Scientist: The target is 30S ribosomal protein S9 from the Microgenomates group: MPVKLTLMASTSSNRKIDKIIAAAIGRRKTSVASVRLFSGTGEMTVNGKPISQYFPGPVAKTRYLLPFVTSAVSKYTASIKVHGGGLYGQLDAAVLGLSRALVAAGDKFKSPLRQAGLLTRDSRTRQRRMIGMGGKARRKRQSPKR

The starting design is an antibody Fv, with these variable domains: VH: QVQLQQSGPELVRPGASVKMSCKASGYISDLDFMHWVKQRPGQALEWIGMIVLNFGHITLNQKFRGKATLNVDKSSNTAYMQLSSLTSEDSAVYYCARTQYIIDYWGQGTTLTVSS VL: DIQMTQSPASLSASVGETVTITCRASENIGDDLTWYQQKQGKSPQLLVYNADNLAEGVPSRFSGSGSGTQFSLKINSLQPEDFGGYFCQHDKSRPLTFGGGTKLEVK

The two are predicted to dock like this:
Amino acid sequence: MPVKLTLMASTSSNRKIDKIIAAAIGRRKTSVASVRLFSGTGEMTVNGKPISQYFPGPVAKTRYLLPFVTSAVSKYTASIKVHGGGLYGQLDAAVLGLSRALVAAGDKFKSPLRQAGLLTRDSRTRQRRMIGMGGKARRKRQSPKR
Amino acid sequence: QVQLQQSGPELVRPGASVKMSCKASGYISDLDFMHWVKQRPGQALEWIGMIVLNFGHITLNQKFRGKATLNVDKSSNTAYMQLSSLTSEDSAVYYCARTQYIIDYWGQGTTLTVSS
Amino acid sequence: DIQMTQSPASLSASVGETVTITCRASENIGDDLTWYQQKQGKSPQLLVYNADNLAEGVPSRFSGSGSGTQFSLKINSLQPEDFGGYFCQHDKSRPLTFGGGTKLEVK
């Protein structure tokens, strides 16, 4: 097997998108998340690791997917760099950063994300709204305001 | 391969309600959206709304508020749409369409006829 | 809401000809434009996504182009199976909206 053919096969043209669609920062206490949003598919990364590895478990998964679910959009992926604070604070920062990046990508995402409490740092409001979403309780979502 | 199987044709009277279904087969990811689309002859397609299959979150076209209600039964991967207060303007073919990342799959359509 | 204006509404052409269908958005949608084919009595089939990417299994005689507000679908060397309906759709924002469609008929 020629080594050159093997190297060409391993240098995938299927790399995640290199162009940034939007960028934003989310903060929670001492935790900071720098989010870069890309067009394309693939699992998001956090500090170079798959997001499911960095933030494991179904509770974390529900939280970091919530901005995309709330915005009804699936064509974006993200690269996230986090630092400071603990794991839960970093997840909160990441969720805020993702929400802000989506607003930067499309102004029409702002209303549904704001109504879901995903654009605010206020943890008391976020806790109440997040618990009432997804597979735990019925919650109707309205289309974005005009 | 993902297939979408829609419920059969409906013939209903004005003022009634109808509920139609769209069953998804295959793997369902967390960001699988089920869209509903209305098609009348001679008119552009109209987007009714969408529901996230695994979470039940709904985004509805404002034009269809009070007309369409979307639901999902996650255990059977079946999305439902109910249309209420039916008039002849609701006679159409209704499609479900599954849009995850880039790949788009359409159901076969459900014909609704609203007749006196 | 973003309005999608599609032209022409109908088009007659012969097998072997090259045709172009256009779609205009009322505001900038980047490359968030999808093209569908719909044969009479059938459900829509995806042709092109993100303005210029051919869907799996779509023949290379189809191509999409454009960005922002102006988009085109080009069909080189028409085949008998290419006659039917075509429409565009944006996925920039909600609600999703569709072009009025183009009926491509054999001359």
């Amino acid at each position: 097997m020629p080594v050159k053919l093997t190297l060409m096969a391993s240098t995938s043209s299927n790399r995640k998108i290199d162009k940034i669609i939007a960028a934003a920062i989310g903060r929670r206490k001492t935790s900071v998340a720098s989010v870069r949003l890309f067009s394309g598919t693939g699992e998001m990364t956090v500090n170079g690791k798959p997001i499911s590895q960095y933030f494991p478990g179904p509770v974390a998964k529900t939280r970091y997917l919530l901005p995309f679910v709330t915005s009804a959009v699936s064509k974006y992926t993200a690269s996230i760099k986090v630092h400071g604070g603990g794991l839960y604070g970093q997840l909160d920062a990441a969720v805020l950063g993702l929400s802000r990046a989506l607003v930067a990508a499309g102004d029409k995402f702002k209303s549904p994300l704001r109504q879901a409490g995903l654009l605010t740092r206020d943890s008391r409001t976020r806790q109440r709204r997040m618990i009432g979403m997804g597979g735990k309780a019925r919650r109707k979502r309205q289309s974005p305001k005009r | 391969q993902v297939q979408l199987q829609q419920s059969g044709p409906e013939l209903v009277r004005p003022g009634a309600s109808v509920k139609m279904s769209c069953k998804a087969s295959g793997y369902i990811s967390d960001l699988d959206f089920m869209h509903w689309v209305k098609q009348r002859p001679g008119q552009a397609l109209e987007w009714i709304g969408m529901i996230v299959l695994n979470f039940g979150h709904i985004t509805l076209n404002q034009k269809f508020r009070g007309k369409a209600t979307l639901n999902v039964d996650k255990s059977s991967n079946t999305a439902y749409m109910q249309l209420s207060s039916l008039t002849s303007e609701d006679s159409a073919v209704y499609y479900c369409a599954r849009t995850q990342y880039i790949i788009d799959y359409w159901g076969q359509g459900t014909t609704l006829t609203v007749s006196s | 809401d973003i309005q999608m204006t599609q032209s022409p509404a109908s088009l007659s052409a012969s097998v072997g000809e090259t045709v172009t269908i256009t779609c205009r958005a009322s505001e900038n949608i980047g490359d968030d434009l999808t093209w569908y084919q719909q044969k009479q009595g059938k459900s829509p089939q995806l042709l092109v996504y993100n303005a210029d990417n051919l869907a799996e299994g779509v023949p290379s005689r189809f191509s999409g182009s454009g960005s922002g507000t102006q988009f085109s679908l080009k069909i080189n060397s028409l085949q008998p199976e290419d006659f039917g309906g075509y429409f565009c759709q944006h996925d920039k924002s909600r609600p999703l909206t569709f072009g009025g469609g183009t009926k491509l008929e054999v001359k």

How does it sit on the target?

Colleague: The model finds no reliable placement for it. All structures and binding changes here are computed, and none is confirmed by measurement. Numbering runs sequentially along each chain. Each variant is built on and compared with the template, meaning the best design so far.

Scientist: What happens with heavy-chain F55N plus light-chain D32F and D91N?

Colleague: That variant ranks lower, so the starting design remains the template. It removes an aromatic ring from CDR-H2, adds one to CDR-L1 and takes two negative charges off the light chain. Neither design has a dependable pose, so contacts cannot explain the result.

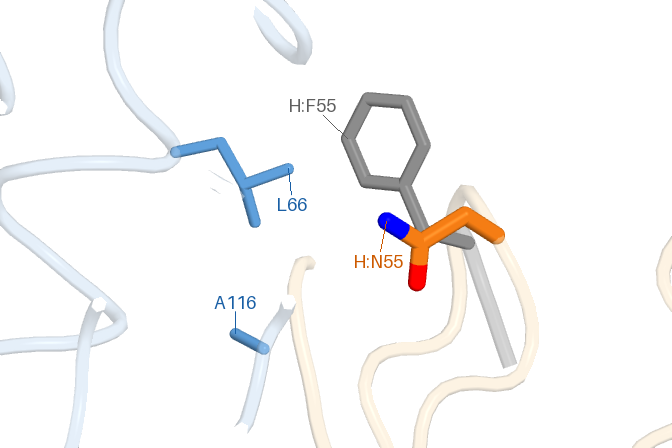
Heavy-chain F55N near target L66 and A116, with the old binder laid onto the new pose, the old side chain gray, the new one orange and target residues blue. The close-ups each come from a single predicted structure, whose polar contacts are dashed; the text follows the consensus of the predictions, so the two can differ.

Scientist: And heavy-chain L31N with I58V?

Colleague: The pair is a predicted loss. A hydrophobic leucine in CDR-H1 becomes a polar amide, and an isoleucine in CDR-H2 loses a methyl group. The placement is still uncertain, which leaves the cause open.

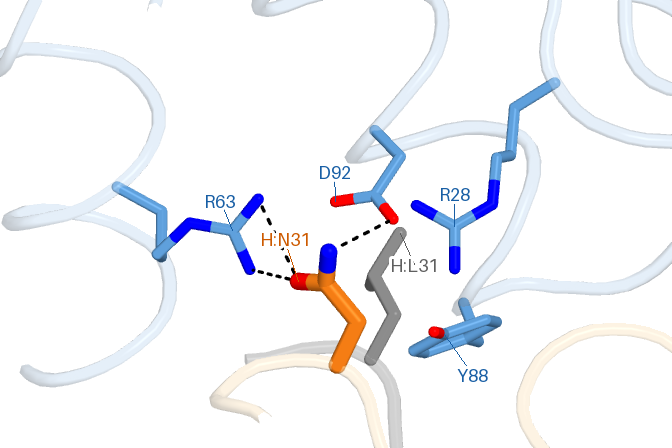
Heavy-chain L31N near target R28, R63, Y88 and D92, with the old binder laid onto the new pose.

Scientist: What about light-chain S93Q and R94V?

Colleague: By the model, that variant is less likely to bind. CDR-L3 gains a longer polar side chain and trades a positive charge for a small branched hydrophobe. Again there are no trustworthy contacts to interpret.

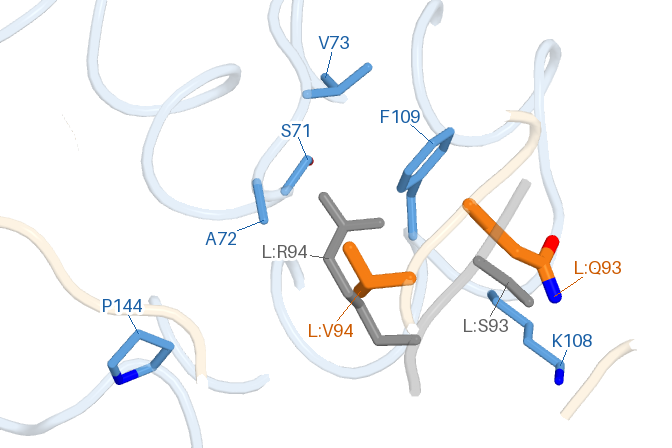
Light-chain S93Q and R94V with target A72, V73, K108 and F109.

Scientist: Suppose heavy-chain Q100N and Y101G go into CDR-H3?

Colleague: They come out ahead in the prediction, and this variant becomes the template. A credible pose emerges, with heavy-chain N100 grazing target T41 and S74, and the backbone of heavy-chain G101 hydrogen-bonding to S74. Smaller residues may let CDR-H3 approach these target loops, though the two changes cannot be credited separately.

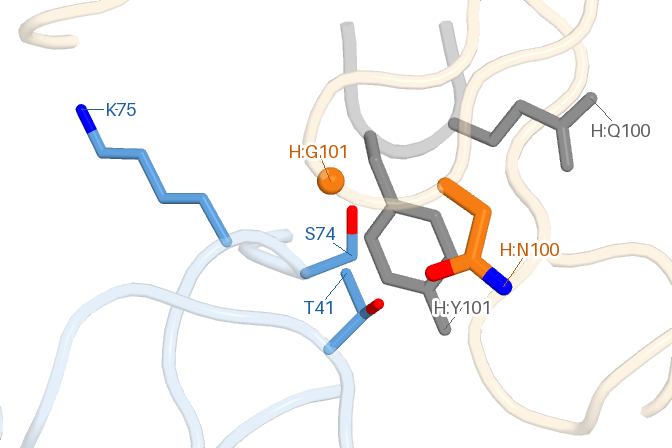
Heavy-chain Q100N and Y101G with target T41, S74 and K75.

Scientist: How do heavy-chain H57Y, T99G and I103F fare on that template?

Colleague: They are a large predicted loss. In the template, heavy-chain H57 lies against target V69 and hydrogen-bonds to its backbone. Heavy-chain T99 brushes target S74, while heavy-chain I103 has no lasting contact. The variant has no settled pose. Tyrosine may be too long to reproduce the histidine's bond, but the other changes could also reshape CDR-H3.

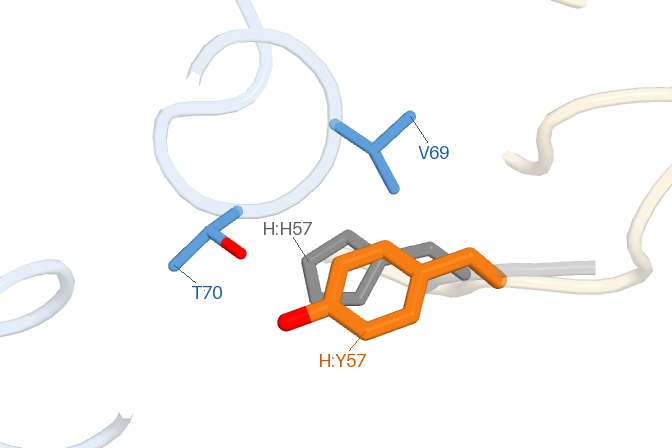
Heavy-chain H57Y near target V69 and T70, with the variant laid onto the template's pose.

Scientist: What of heavy-chain G101E with light-chain Y49S and E56I?

Colleague: The combination is predicted to be deleterious. The model can no longer place the antibody with confidence. Of these positions, only heavy-chain G101 steadily contacts the target in the template, through its backbone bond to S74. Glutamate might crowd that approach, although indirect effects from the light-chain framework and CDR-L2 changes are possible.

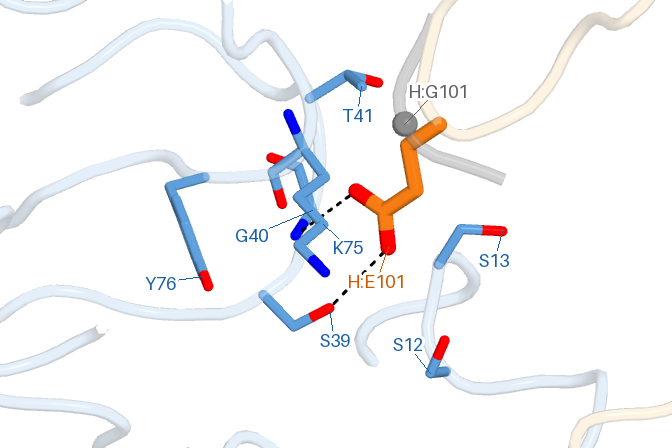
Heavy-chain G101E with target S39, G40, T41, K75 and Y76.

Scientist: And heavy-chain L31V with I103L?

Colleague: That variant ranks far lower. Heavy-chain L31 nestles against target L65, F68 and S74 in the template, whereas the variant lacks a clear pose. Valine is shorter and branches nearer the backbone, so it may fit that mostly hydrophobic patch poorly. Heavy-chain I103L could also matter through loop shape.

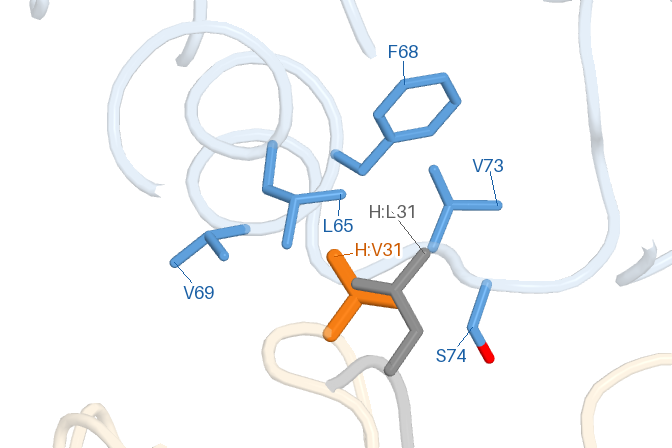
Heavy-chain L31V with target L65, F68, V69, V73 and S74.

Scientist: What do heavy-chain L31Y, H57W and G101S do?

Colleague: They make the antibody much less likely to bind, by the model. Each enlarges a contacting residue: the leucine by target L65 and F68, the histidine on V69 and the glycine at S74. No reliable pose remains, which suggests crowding without showing where.

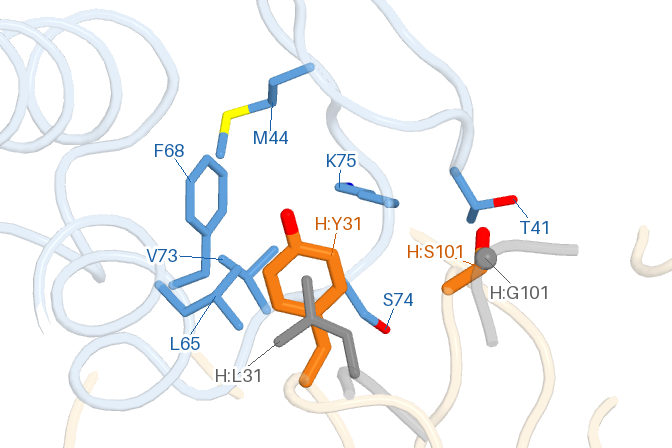
Heavy-chain L31Y and G101S with target T41, L65, F68, S74 and K75.

Scientist: How about heavy-chain L31P, H57N and T99E?

Colleague: Together they give a predicted gain and form the new template. Where threonine only brushes target S74, heavy-chain E99 presses against it and makes a hydrogen bond, plausibly because its longer side chain brings an acceptor within reach. Heavy-chain P31 merely skims target L65, F68 and V69, and heavy-chain N57 stays on V69 without the histidine's backbone bond.

The pose also shifts. Heavy-chain V52 and F55 pick up target V69 and T62 respectively, and heavy-chain G101 adds a backbone-to-backbone bond with target S74. An overall gain need not mean that every change helps.

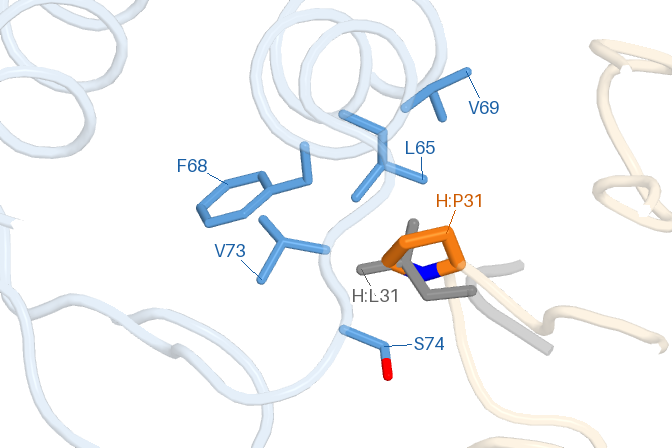
Heavy-chain L31P with target L65, F68, V69, V73 and S74.

Scientist: What follows from heavy-chain D30W and E99Q with light-chain E56S?

Colleague: That variant comes out far behind in the prediction. In the template, heavy-chain D30 forms a salt bridge with target K61 and rests on L65. Tryptophan cannot supply that charge, and glutamine may alter the bond from heavy-chain E99 to target S74. Light-chain E56 has no stable contact to lose. The variant's pose is unresolved, so these are inferences.

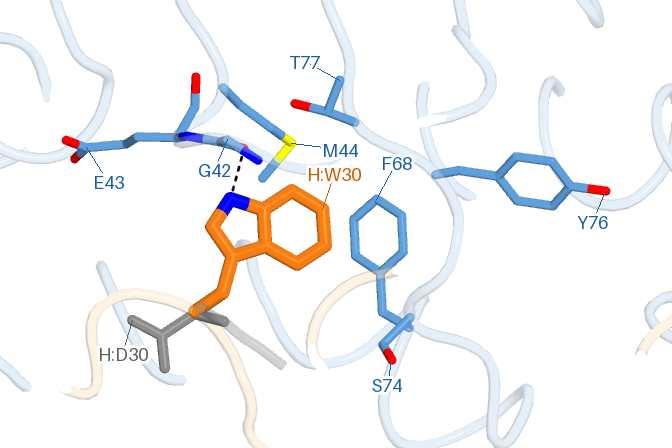
Heavy-chain D30W with target E43, M44, F68, S74 and Y76.

Scientist: And heavy-chain F33G, N57Y and N100Q?

Colleague: They are predicted to be strongly deleterious. The template's heavy-chain F33 covers target A72, V73 and S74, and glycine removes that ring entirely. The other changes put larger side chains where the asparagines meet target V69 and the T41 region. Lost packing or added bulk could explain why no convincing pose appears.

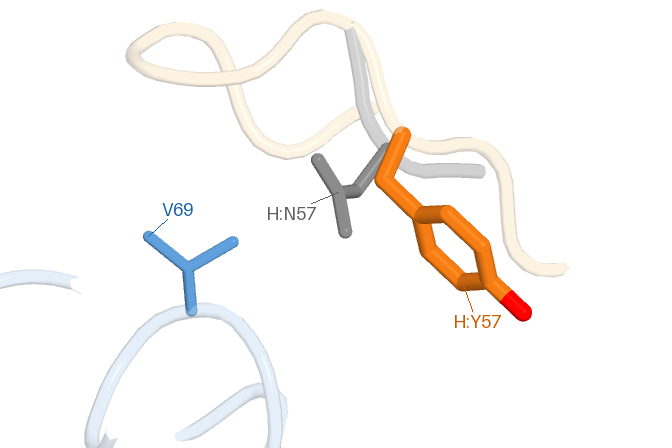
Heavy-chain N57Y near target V69, with the variant laid onto the template's pose.

Scientist: What about heavy-chain D30E and G101T with light-chain R94M?

Colleague: The predicted loss is large, and the placement becomes uncertain. Glutamate keeps the charge that pairs with target K61 but changes its reach. Threonine adds a branched side chain where the glycine backbone bonds to target S74. Methionine lacks the donor groups arginine offers, and light-chain R94 hydrogen-bonds to the backbone of target A72. Any of these could contribute.

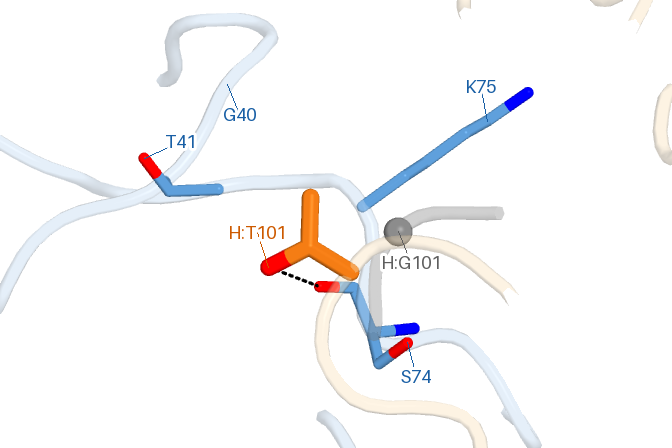
Heavy-chain G101T with target G40, T41, S74 and K75.

Scientist: Suppose heavy-chain P31L and N57H come with light-chain N53T?

Colleague: That variant ranks higher and takes over as the template. The restored heavy-chain L31 sits against target F68, which proline only skims, and heavy-chain H57 keeps the contact with target V69. Light-chain T53 gives up the asparagine's faint contact with target K16. Heavy-chain G101 loses its backbone-to-backbone bond, though it still hydrogen-bonds to target S74. Firmer hydrophobic packing may outweigh those losses, but no change is isolated.

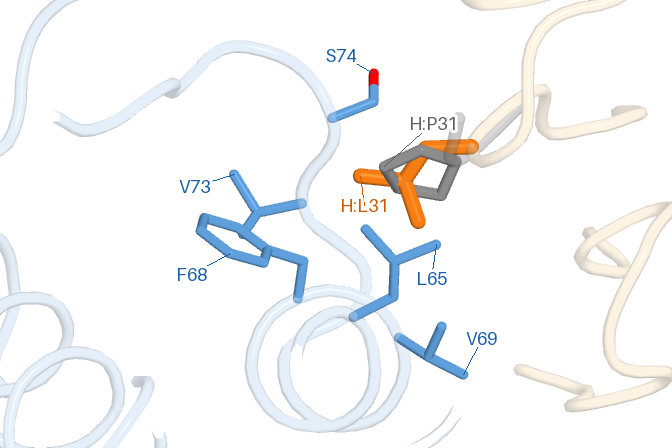
Heavy-chain P31L with target L65, F68, V69, V73 and S74.

Scientist: How does heavy-chain L31H with light-chain N50D compare?

Colleague: By the model, it is far less likely to bind. A polar ring replaces the leucine beside target F68, and the antibody no longer settles into a clear pose. Histidine may suit that patch poorly. Light-chain N50 has no persistent target contact, but a new charge there could still matter.

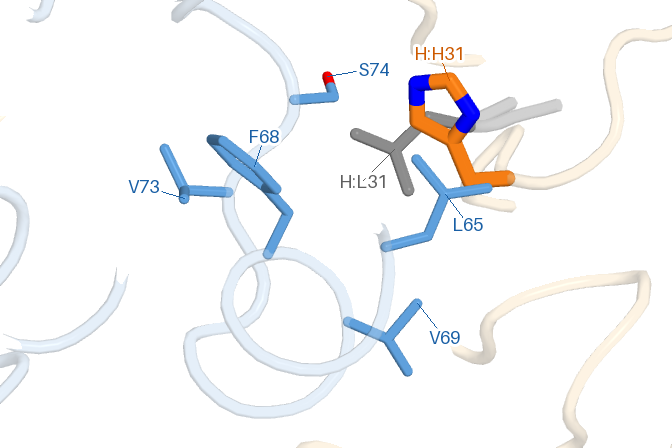
Heavy-chain L31H with target L65, F68, V69, V73 and S74.

Scientist: And heavy-chain F33P and N100D with light-chain R94Y?

Colleague: That variant ranks much lower, with no dependable placement. Proline removes the aromatic ring lying across target A72 to S74 and constrains the backbone. Aspartate puts a charge where asparagine meets target T41, and tyrosine may be unable to copy the arginine's bond to target A72. Their separate effects are unknown.

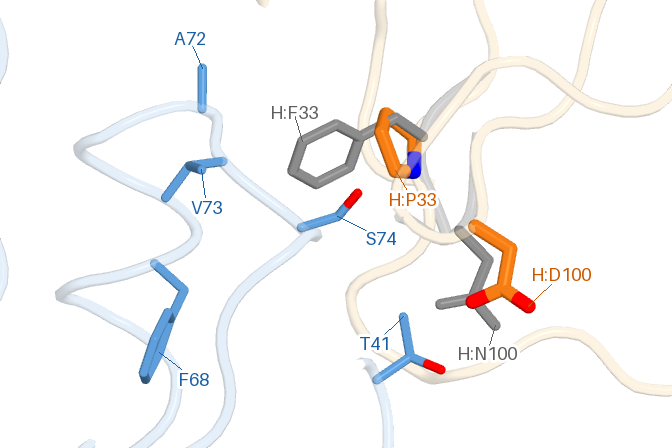
Heavy-chain F33P and N100D near target T41, F68, A72, V73 and S74, with the variant laid onto the template's pose.

Scientist: What happens with heavy-chain D30N and L31M plus light-chain S93F?

Colleague: They come out behind in the prediction. Heavy-chain N30 still touches target K61 but loses the salt bridge and the L65 contact. Heavy-chain M31 reaches beyond target F68 to L65 and V69. Light-chain F93 lies on target G106, K108 and F109, where serine only grazes K108.

As the pose shifts, light-chain D32 gains packing with target K75, light-chain D91 forms a salt bridge to that lysine, and light-chain R94 leans on target A72. Light-chain K92 loses its backbone bond to target K108. The added contacts apparently fail to make up for the lost polar ones.

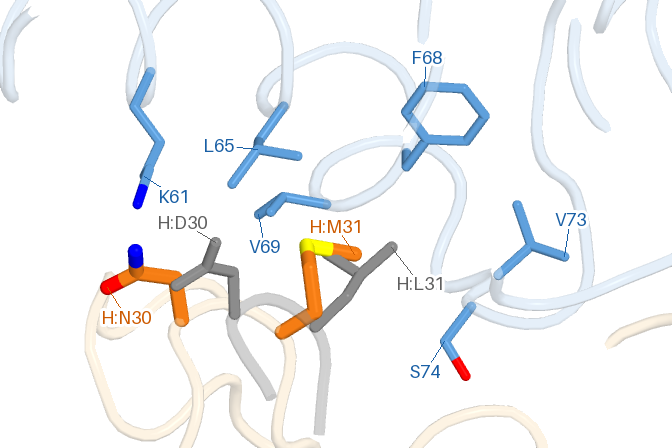
Heavy-chain D30N and L31M with target K61, L65, F68 and V69.

Scientist: What about heavy-chain D30Y, F33T and G101V?

Colleague: Together they are a large predicted loss. Heavy-chain Y30 keeps the packing against target K61 and L65 without the salt bridge. Heavy-chain T33 scarcely reaches target A72, whereas phenylalanine spans A72 to S74. Heavy-chain V101 retains the backbone bond to target S74 and adds contact with K75, so that bond does not require glycine.

The pose moves, too. Heavy-chain V52 slides from target V69 to A72, and heavy-chain F55 leaves target T62 and L65. Heavy-chain L31 gains target S74, and heavy-chain H57 bonds to the backbone of target T70. Losing the charge pair and aromatic packing probably outweighs these additions.

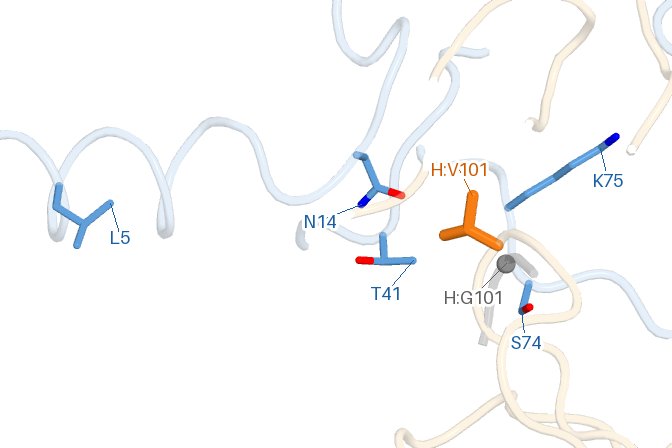
Heavy-chain G101V with target T41, S74 and K75.

Scientist: Which design is best overall?

Colleague: The template that differs from the start by heavy-chain T99E, Q100N and Y101G and light-chain N53T. It ranks far higher than the starting design, and its predicted interface is moderately confident.

Its sequence is: VH: QVQLQQSGPELVRPGASVKMSCKASGYISDLDFMHWVKQRPGQALEWIGMIVLNFGHITLNQKFRGKATLNVDKSSNTAYMQLSSLTSEDSAVYYCARENGIIDYWGQGTTLTVSS VL: DIQMTQSPASLSASVGETVTITCRASENIGDDLTWYQQKQGKSPQLLVYNADTLAEGVPSRFSGSGSGTQFSLKINSLQPEDFGGYFCQHDKSRPLTFGGGTKLEVK

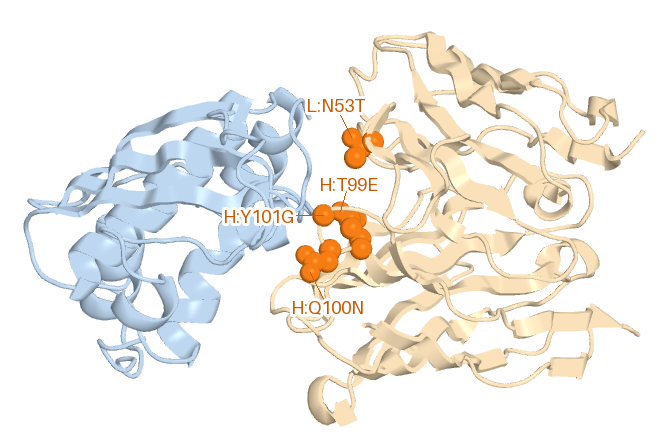
The whole final complex, with the target pale blue, the binder pale orange and side chains that differ from the start as orange spheres.

Scientist: So what does this target want from a binder?

Colleague: The predictions favor hydrophobic cover along the target helix from K61 to T70 and the loop after it. Heavy-chain L31 meets target F68, while heavy-chain V52, F55 and H57 gather around target V69, the phenylalanine also reaching T62 and L65. Heavy-chain F33 lays an aromatic ring over target A72 to S74, joined at A72 by heavy-chain M50.

Around that core, they favor matched polar groups. Acidic heavy-chain D30 and light-chain D32 pair with target K61 and K75 respectively. Heavy-chain E99 and the G101 backbone hydrogen-bond to target S74, with a compact heavy-chain N100 against target T41. Light-chain R94 bonds to the backbone of target A72, and the light-chain K92 backbone to target K108.

The predictions disfavor variants that replace heavy-chain D30 or F33, enlarge heavy-chain G101, put tyrosine or tryptophan at heavy-chain position 57, or remove light-chain R94. Because the changes come in groups, each preference is an inference, but extra packing appears a poor trade for a well-placed salt bridge or hydrogen bond.